Target, a DUF1508 domain-containing protein from Pseudonocardiaceae: MAMLVYLHKEEETAASVRYRFHTDGGAERFLVLDKTSETIQPDDGNRDGVFRAAAGKLAKAWLSTHQAPDRLVHQS

Starting binder, a nanobody (VHH): QLQLVESGGGLVQAGGSMRLSCAASGTSSPPAMGWHRQAPGKQRELVAKIYDESTYYDDSVKGRFTISRDNTKNTVYLQMNSLKVEDTAVYYCAAIVDLINGLTYWGQGTQVTVSS

A model of the two together, with the target as the first chain:
């Protein structure tokens, strides 16, 4: 069963990047990449499968390029 | 559990070269490793990192520093050329195991002092 998780960059500072993420028709949630500690945290504290999919896509992009893309899509 | 041991620091004259080594020992090979530095009174800053075959360098060290990795020895190196007094700092090795769970391991640090 395929899952699509969309990420859209909301705000980026020197220290962090905030993304909005969601599945098709799902509730919009938020996560933050801390550039200094290089950690990704969900705003709501819920580390479920949707969050882990979104965070994993962002983590790979960040580790590969040291850049936070405007948009990302996870497809499993 | 992962342990990181830095070596290679010391005193060097401006314009000189030095190579730092960081050996990782433990149960697994971390996907990303890198070097940070902290000068007195300043915040720790990322200097260079390597993830798979991708590298990143802070603008202040581009063209002068080279990060490389020996996967067979689980060791990362930082070759530092054309050293400046501004490069004086404690250099810390980092292994980023899991950004999602925030699992990063740090070495104890090695002092690099660049004299003019």
């Amino acid at each position: 069963m395929a899952m699509l998780v969309y990420l859209h960059k909301e705000e980026e500072t020197a220290a962090s990047v905030r993304y909005r993420f969601h599945t098709d028709g799902g509730a919009e949630r938020f996560l933050v990449l801390d550039k200094t500690s290089e950690t990704i945290q969900p705003d709501d504290g819920n580390r479920d499968g949707v969050f882990r999919a979104a965070a994993g896509k962002l983590a790979k992009a960040w580790l590969s390029t040291h850049q936070a893309p405007d948009r990302l899509v996870h497809q499993s | 559990q992962l342990q990181l041991v830095e070596s290679g620091g010391g005193l060097v004259q401006a314009g000189g070269s030095m190579r730092l080594s960081c050996a990782a020992s433990g149960t697994s090979s971390p996907p990303a490793m890198g070097w940070h530095r902290q000068a007195p009174g300043k915040q720790r800053e990322l200097v260079a990192k390597i993830y798979d075959e991708s590298t990143y360098y802070d603008d202040s060290v581009k063209g002068r520093f080279t990060i490389s990795r020996d996967n067979t020895k689980n060791t990362v190196y930082l070759q530092m050329n054309s050293l400046k007094v501004e490069d004086t700092a404690v250099y810390y090795c980092a292994a980023i195991v899991d950004l999602i769970n925030g699992l990063t391991y740090w070495g104890q640090g090695t002092q690099v002092t660049v004299s003019s």

The target's site includes a helix bearing hydrophobic residues (Phe51, Ala55, Ala59, Trp62, Leu63) and polar ones (Arg52, Lys60, Ser64). A strand contributes Glu38 and Ile40, and loops supply Arg47 and His66. Residues are numbered sequentially along each chain, not by an antibody scheme.

Every structure and binding effect here is computed rather than measured. Each trial changes the best binder so far, called the incumbent, and is compared with it.

## Trial 1: Y51F

Binder Tyr51, in CDR2, rests against target Leu63 and Ser64. Does binding survive Y51F intact?

Result: Yes, predicted binding is about the same, and the incumbent stays. Phenylalanine touches the same residues, suggesting that the hydroxyl adds little.

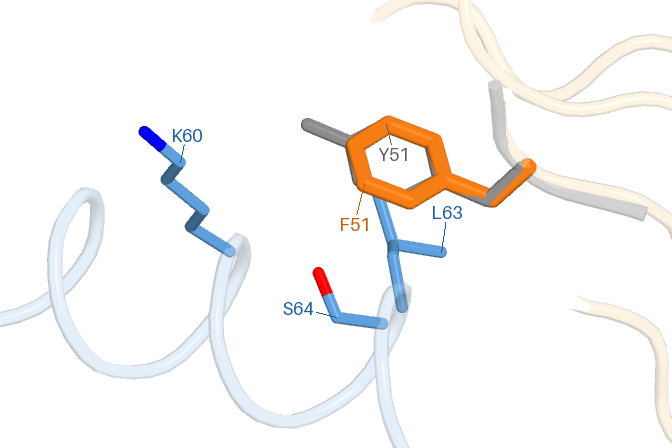
Y51F near target Lys60, Leu63 and Ser64, with the old side chain gray, the new one orange and target residues blue. Each close-up shows one of several predicted models, with close polar atoms joined by dashes; the text follows the consensus of the predictions, so the two can differ.

## Trial 2: T104K

Binder Thr104, in CDR3, makes no lasting target contact. Should T104K be considered a gain-of-binding variant?

Result: Yes, it gains predicted binding and becomes the incumbent. Lys104 forms a salt bridge with target Glu38, probably helping because it has the reach and charge that threonine lacks. Binder Leu46, Ile96 and Leu99 also gain packing against target His66, Leu63 and Ile40, respectively.

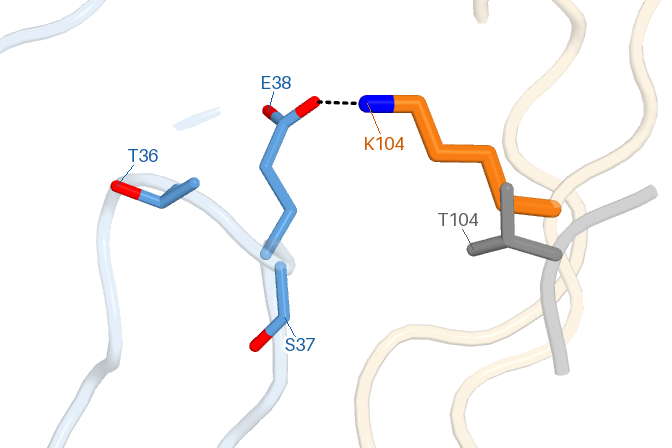
T104K with target Thr36, Ser37 and Glu38.

## Trial 3: S54R

Binder Ser54, in CDR2, touches target Ser64. True or false: with S54R, the binder no longer binds as well as the incumbent.

Result: True, it is predicted to bind less well, so serine stays. Arginine still touches target Ser64, and the contacts do not explain the loss.

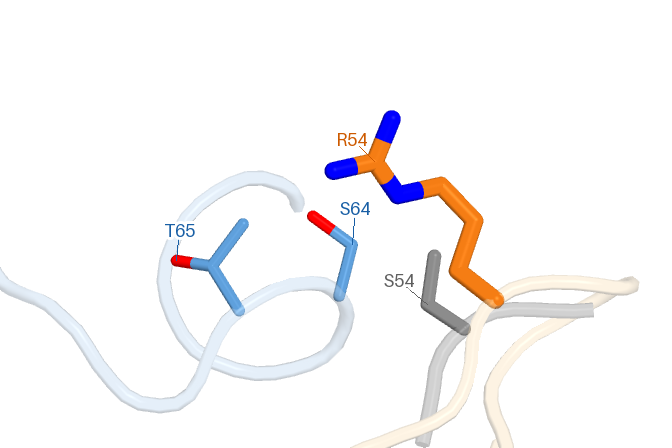
S54R with target Ser64 and Thr65.

## Trial 4: I100Q

Binder Ile100, in CDR3, lies against target Phe51 and Ala55, and its backbone hydrogen-bonds to target Arg47. What verdict describes the binding consequence of I100Q?

Result: Decline, in the prediction, so the change is dropped. Glutamine keeps the contacts with target Arg47 and Ala55 and adds a hydrogen bond to the Arg52 backbone, but loses Phe51. The polar bond apparently cannot replace the hydrophobic contact.

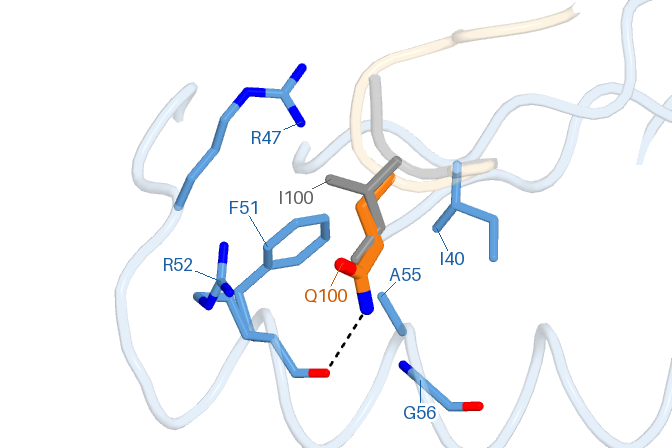
I100Q with target Arg47, Phe51, Arg52 and Ala55.

## Trial 5: S54N

S54N replaces the binder's CDR2 serine that touches target Ser64. Is it true, as a colleague thinks, that this variant binds more poorly than the incumbent?

Result: No, computed binding is comparable, and the incumbent stands. Asparagine keeps the contact, though binder Leu46 loses target His66. The position may accept a modest, neutral side chain more easily than a long, charged one.

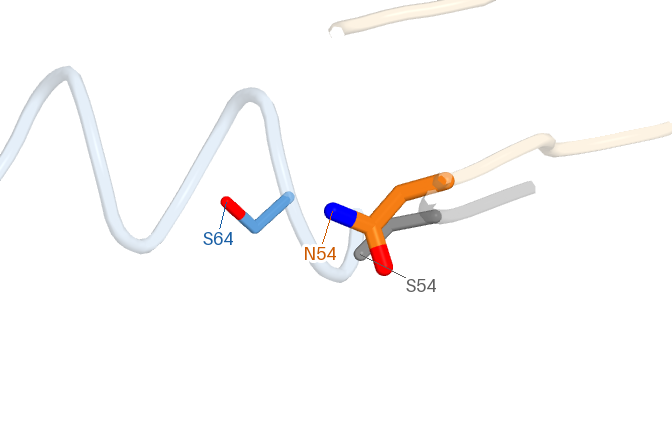
S54N beside target Ser64.

## Trial 6: K49V+Y51W+S54T+L99W

In the binder's CDR2, Lys49 forms a salt bridge with target Glu38 and a hydrogen bond with target His66, while Tyr51 and Ser54 touch the helix. In CDR3, Leu99 contacts target Glu38, Ile40, Ala59 and Leu63. Is K49V+Y51W+S54T+L99W likely to make the binder stickier?

Result: No, it is predicted to be far less sticky and is discarded. No reliable bound arrangement emerges. Losing the lysine's polar bonds and adding two bulky rings could both hurt, but no single change can be blamed.

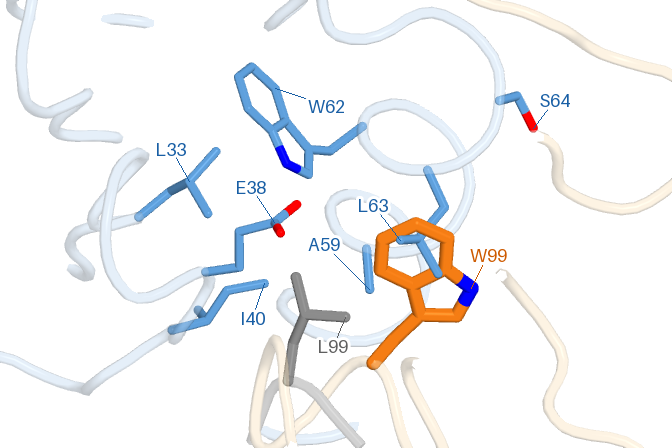
L99W, laid onto the earlier design's pose, with target Ile40, Ala59, Trp62 and Leu63.

## Trial 7: I100L

Binder Ile100 presses against target Phe51 and Ala55. Does binding survive I100L intact?

Result: No, modelled binding weakens, so isoleucine stays. Leucine keeps target Ala55 and the backbone bond to Arg47, but touches Arg52 instead of Phe51. Glutamine also loses Phe51, so the position probably needs a shape that reaches this ring, beyond hydrophobicity alone.

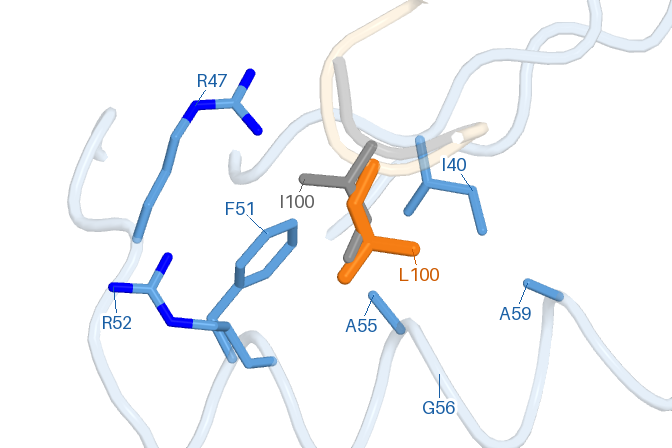
I100L with target Arg47, Phe51, Arg52 and Ala55.

## Trial 8: A32W

Binder Ala32, in CDR1, sits against target Leu63. Should A32W be considered a gain-of-binding variant?

Result: No, it loses a great deal of predicted binding, and alanine stays. The variant cannot be placed on the target with confidence. An indole ring probably overfills the space that holds a methyl group.

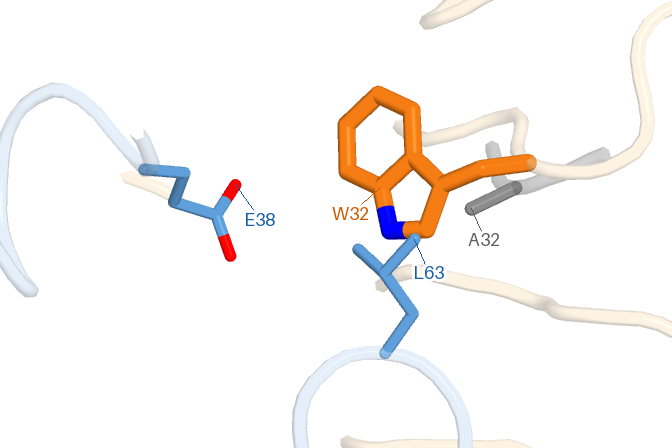
A32W with target Glu38 and Leu63.

## Trial 9: L99M

Binder Leu99 nestles among target Glu38, Ile40, Ala59 and Leu63, bonding backbone to backbone with Ile40. True or false: with L99M, the binder no longer binds as well as the incumbent.

Result: False; it is predicted to bind far better and becomes the incumbent. Methionine keeps those contacts and also reaches target Trp62, while the backbone of binder Ile100 gains a hydrogen bond to target Gln41. The longer, flexible, unbranched chain likely fills this hydrophobic pocket more completely.

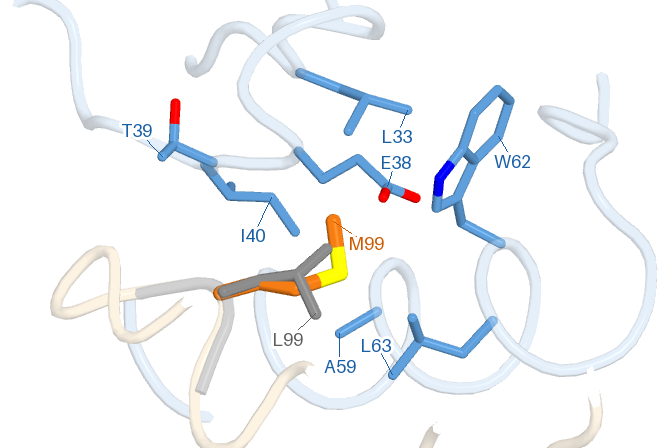
L99M with target Glu38, Ile40, Ala59, Trp62 and Leu63.

## Trial 10: M99I

Binder Met99 spans from target Glu38 and Ile40 to Ala59, Trp62 and Leu63. What verdict describes the binding consequence of M99I?

Result: Decline, predicted to be large, so methionine stays. Isoleucine keeps the backbone pairing and adds target Thr39, but misses Trp62 and Leu63. Binder Leu46 and Ile96 lose packing too. The shorter, branched chain seems unable to reach as far across the pocket.

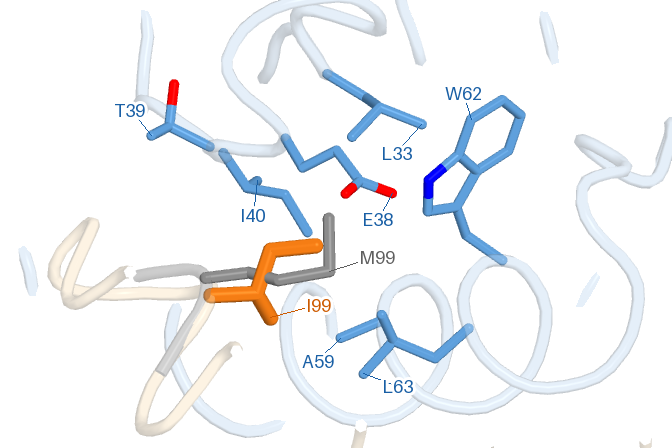
M99I with target Thr39, Ile40, Trp62 and Leu63.

## Trial 11: S29I

Binder Ser29, in CDR1, has no stable partner on the target. A colleague thinks S29I binds more poorly than the incumbent; do you agree?

Result: No, predicted binding is comparable, and the incumbent stands. Isoleucine finds no partner either, which likely explains the indifference.

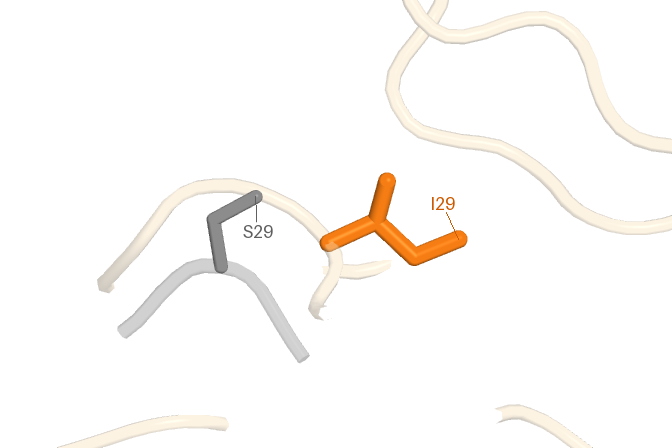
S29I, with no target residue close enough to draw.

## Trial 12: A32V+Y56N+I96K+M99L

Binder Ala32 touches target Leu63, binder Tyr56 (CDR2) touches target His66, and binder Ile96 (CDR3) touches target Glu38 and Leu63. Binder Met99 fills the pocket. Is A32V+Y56N+I96K+M99L likely to make the binder stickier?

Result: No, it is expected to be far less sticky and is discarded. The binder shifts on the target. Val32 and Asn56 keep their partners, but Lys96 trades packing for a hydrogen bond to the target's Glu38 backbone. Leu99 touches only target Lys60 and Leu63, ceding the backbone pairing to binder Ile100. This slippage of CDR3 may explain the loss, though its cause is not isolated.

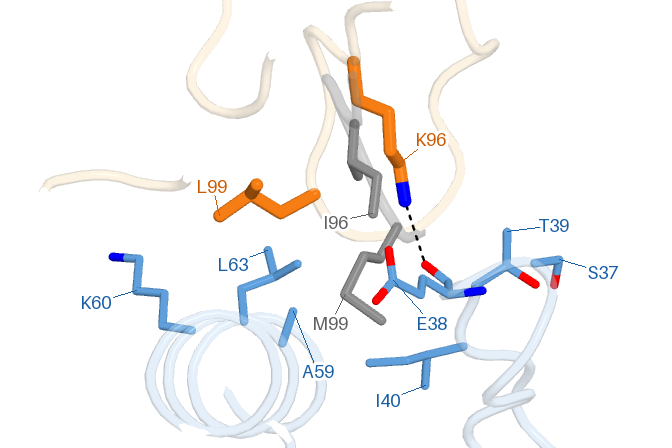
M99L and I96K with target Glu38, Ile40, Lys60 and Leu63.

## Trial 13: N101D

Binder Asn101, in CDR3, only grazes target Arg47. Does binding survive N101D intact?

Result: Yes, predicted binding is about the same, and the change is not kept. Aspartate forms a salt bridge with target Arg47, whose benefit may be offset by the cost of stripping water from the charges.

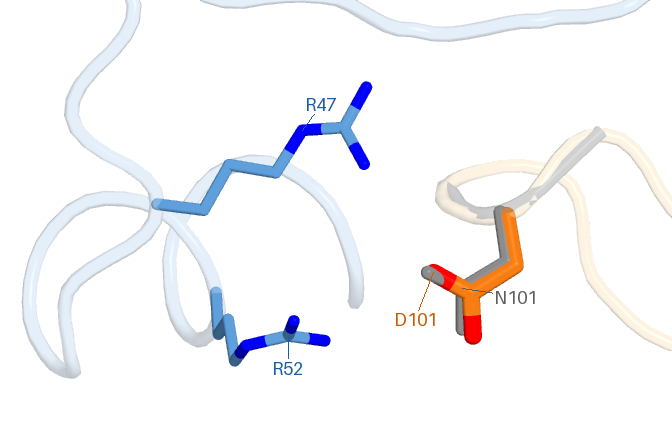
N101D with target Arg47 and Arg52.

## Trial 14: E53T

Binder Glu53, in CDR2, makes no persistent target contact. Should E53T be considered a gain-of-binding variant?

Result: No, the computed effect is neutral, and the incumbent stays. Threonine does not engage the target either, so this charge seems to matter little.

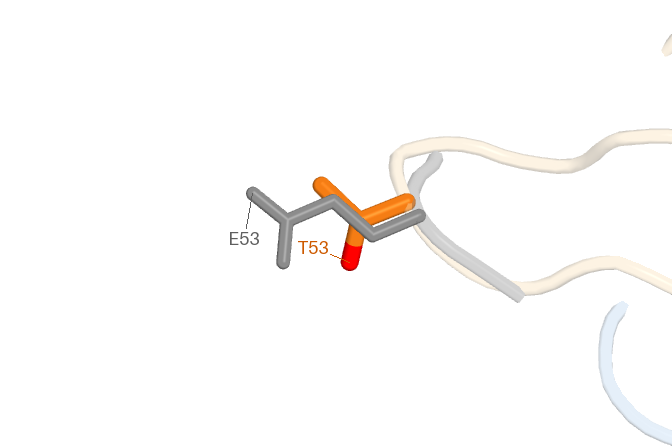
E53T, with no target residue near enough to show.

## Trial 15: T55P+I96R+M99L+I100F

Binder Thr55, in CDR2, brushes target Ser64. In CDR3, Ile96 meets target Glu38 and Leu63, Met99 fills the pocket, and Ile100 meets target Phe51 and Ala55. True or false: with T55P+I96R+M99L+I100F, the binder no longer binds as well as the incumbent.

Result: True, it is predicted to bind far less well and is dropped. Pro55 remains marginal, and Arg96 gains a salt bridge with target Glu38. However, Leu99 touches only target Lys60, while Phe100 loses target Phe51 and takes over the backbone pairing with target Ile40. Vacating the pocket plausibly outweighs the new polar bonds, but the changes cannot be judged separately.

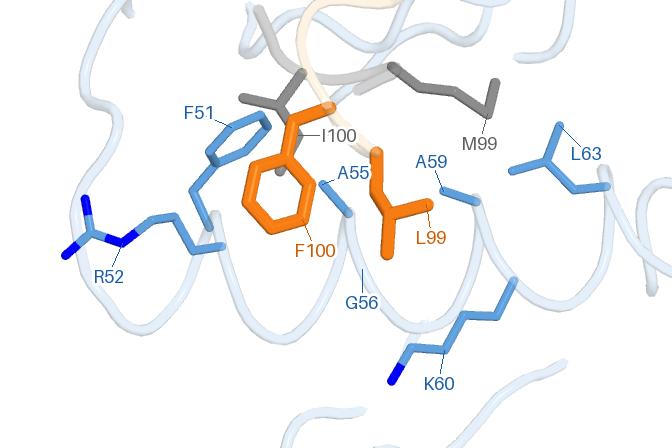
I100F and M99L with target Phe51, Arg52, Ala55, Lys60 and Leu63.

## Trial 16: S28L+D52E+D98S+N101D

Binder Ser28 (CDR1), Asp52 (CDR2) and Asp98 (CDR3) lack stable target contacts, and Asn101 grazes target Arg47. What verdict describes the binding consequence of S28L+D52E+D98S+N101D?

Result: Improvement, in the prediction, and all four changes enter the incumbent. Glu52 forms a salt bridge with target Lys60, and Asp101 with target Arg52, while Leu28 and Ser98 remain unengaged. Binder Tyr51 loses target Ser64, and the backbone bond of binder Ile100 returns from target Gln41 to Arg47. The salt bridges plausibly help, but credit cannot be assigned, and N101D alone is neutral.

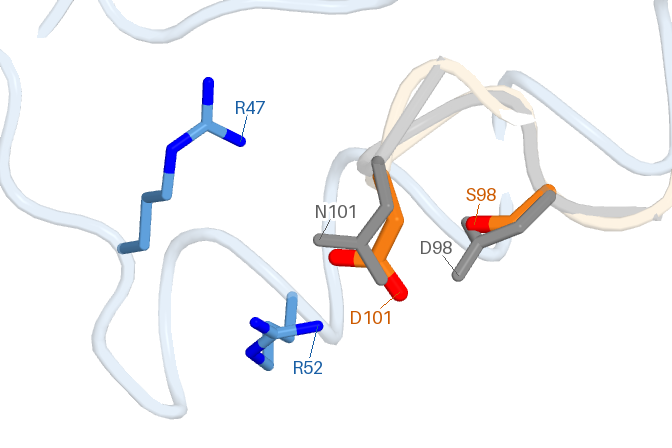
N101D and D98S with target Arg47 and Arg52.

## What the target wants

The best design carries S28L+D52E+D98S+L99M+N101D+T104K and is predicted to bind far better than the start, with a confidently modelled interface.

Its sequence: QLQLVESGGGLVQAGGSMRLSCAASGTLSPPAMGWHRQAPGKQRELVAKIYEESTYYDDSVKGRFTISRDNTKNTVYLQMNSLKVEDTAVYYCAAIVSMIDGLKYWGQGTQVTVSS

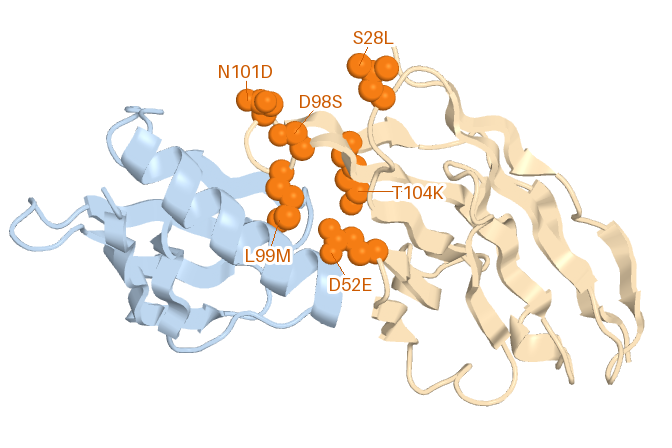
The whole final complex, with the target pale blue, the binder pale orange and side chains that differ from the start as orange spheres.

The predictions favor a hydrophobic core built on CDR3. Binder position 99 does best with flexible methionine, which reaches target Trp62 while its backbone pairs with target Ile40. Position 100 prefers isoleucine against target Phe51. The binder's small Ala32, aromatic Tyr51 and aliphatic Ile96 surround target Leu63.

Around this core, the predictions favor complementary charges: binder Lys49 and Lys104 facing target Glu38 and, less certainly, binder Glu52 and Asp101 facing target Lys60 and Arg52. In the binder, they disfavor great bulk at 32, arginine at 54, isoleucine at 99, replacements at 100 that lose target Phe51, and combinations that pull CDR3 out of its pocket, even when new polar bonds form.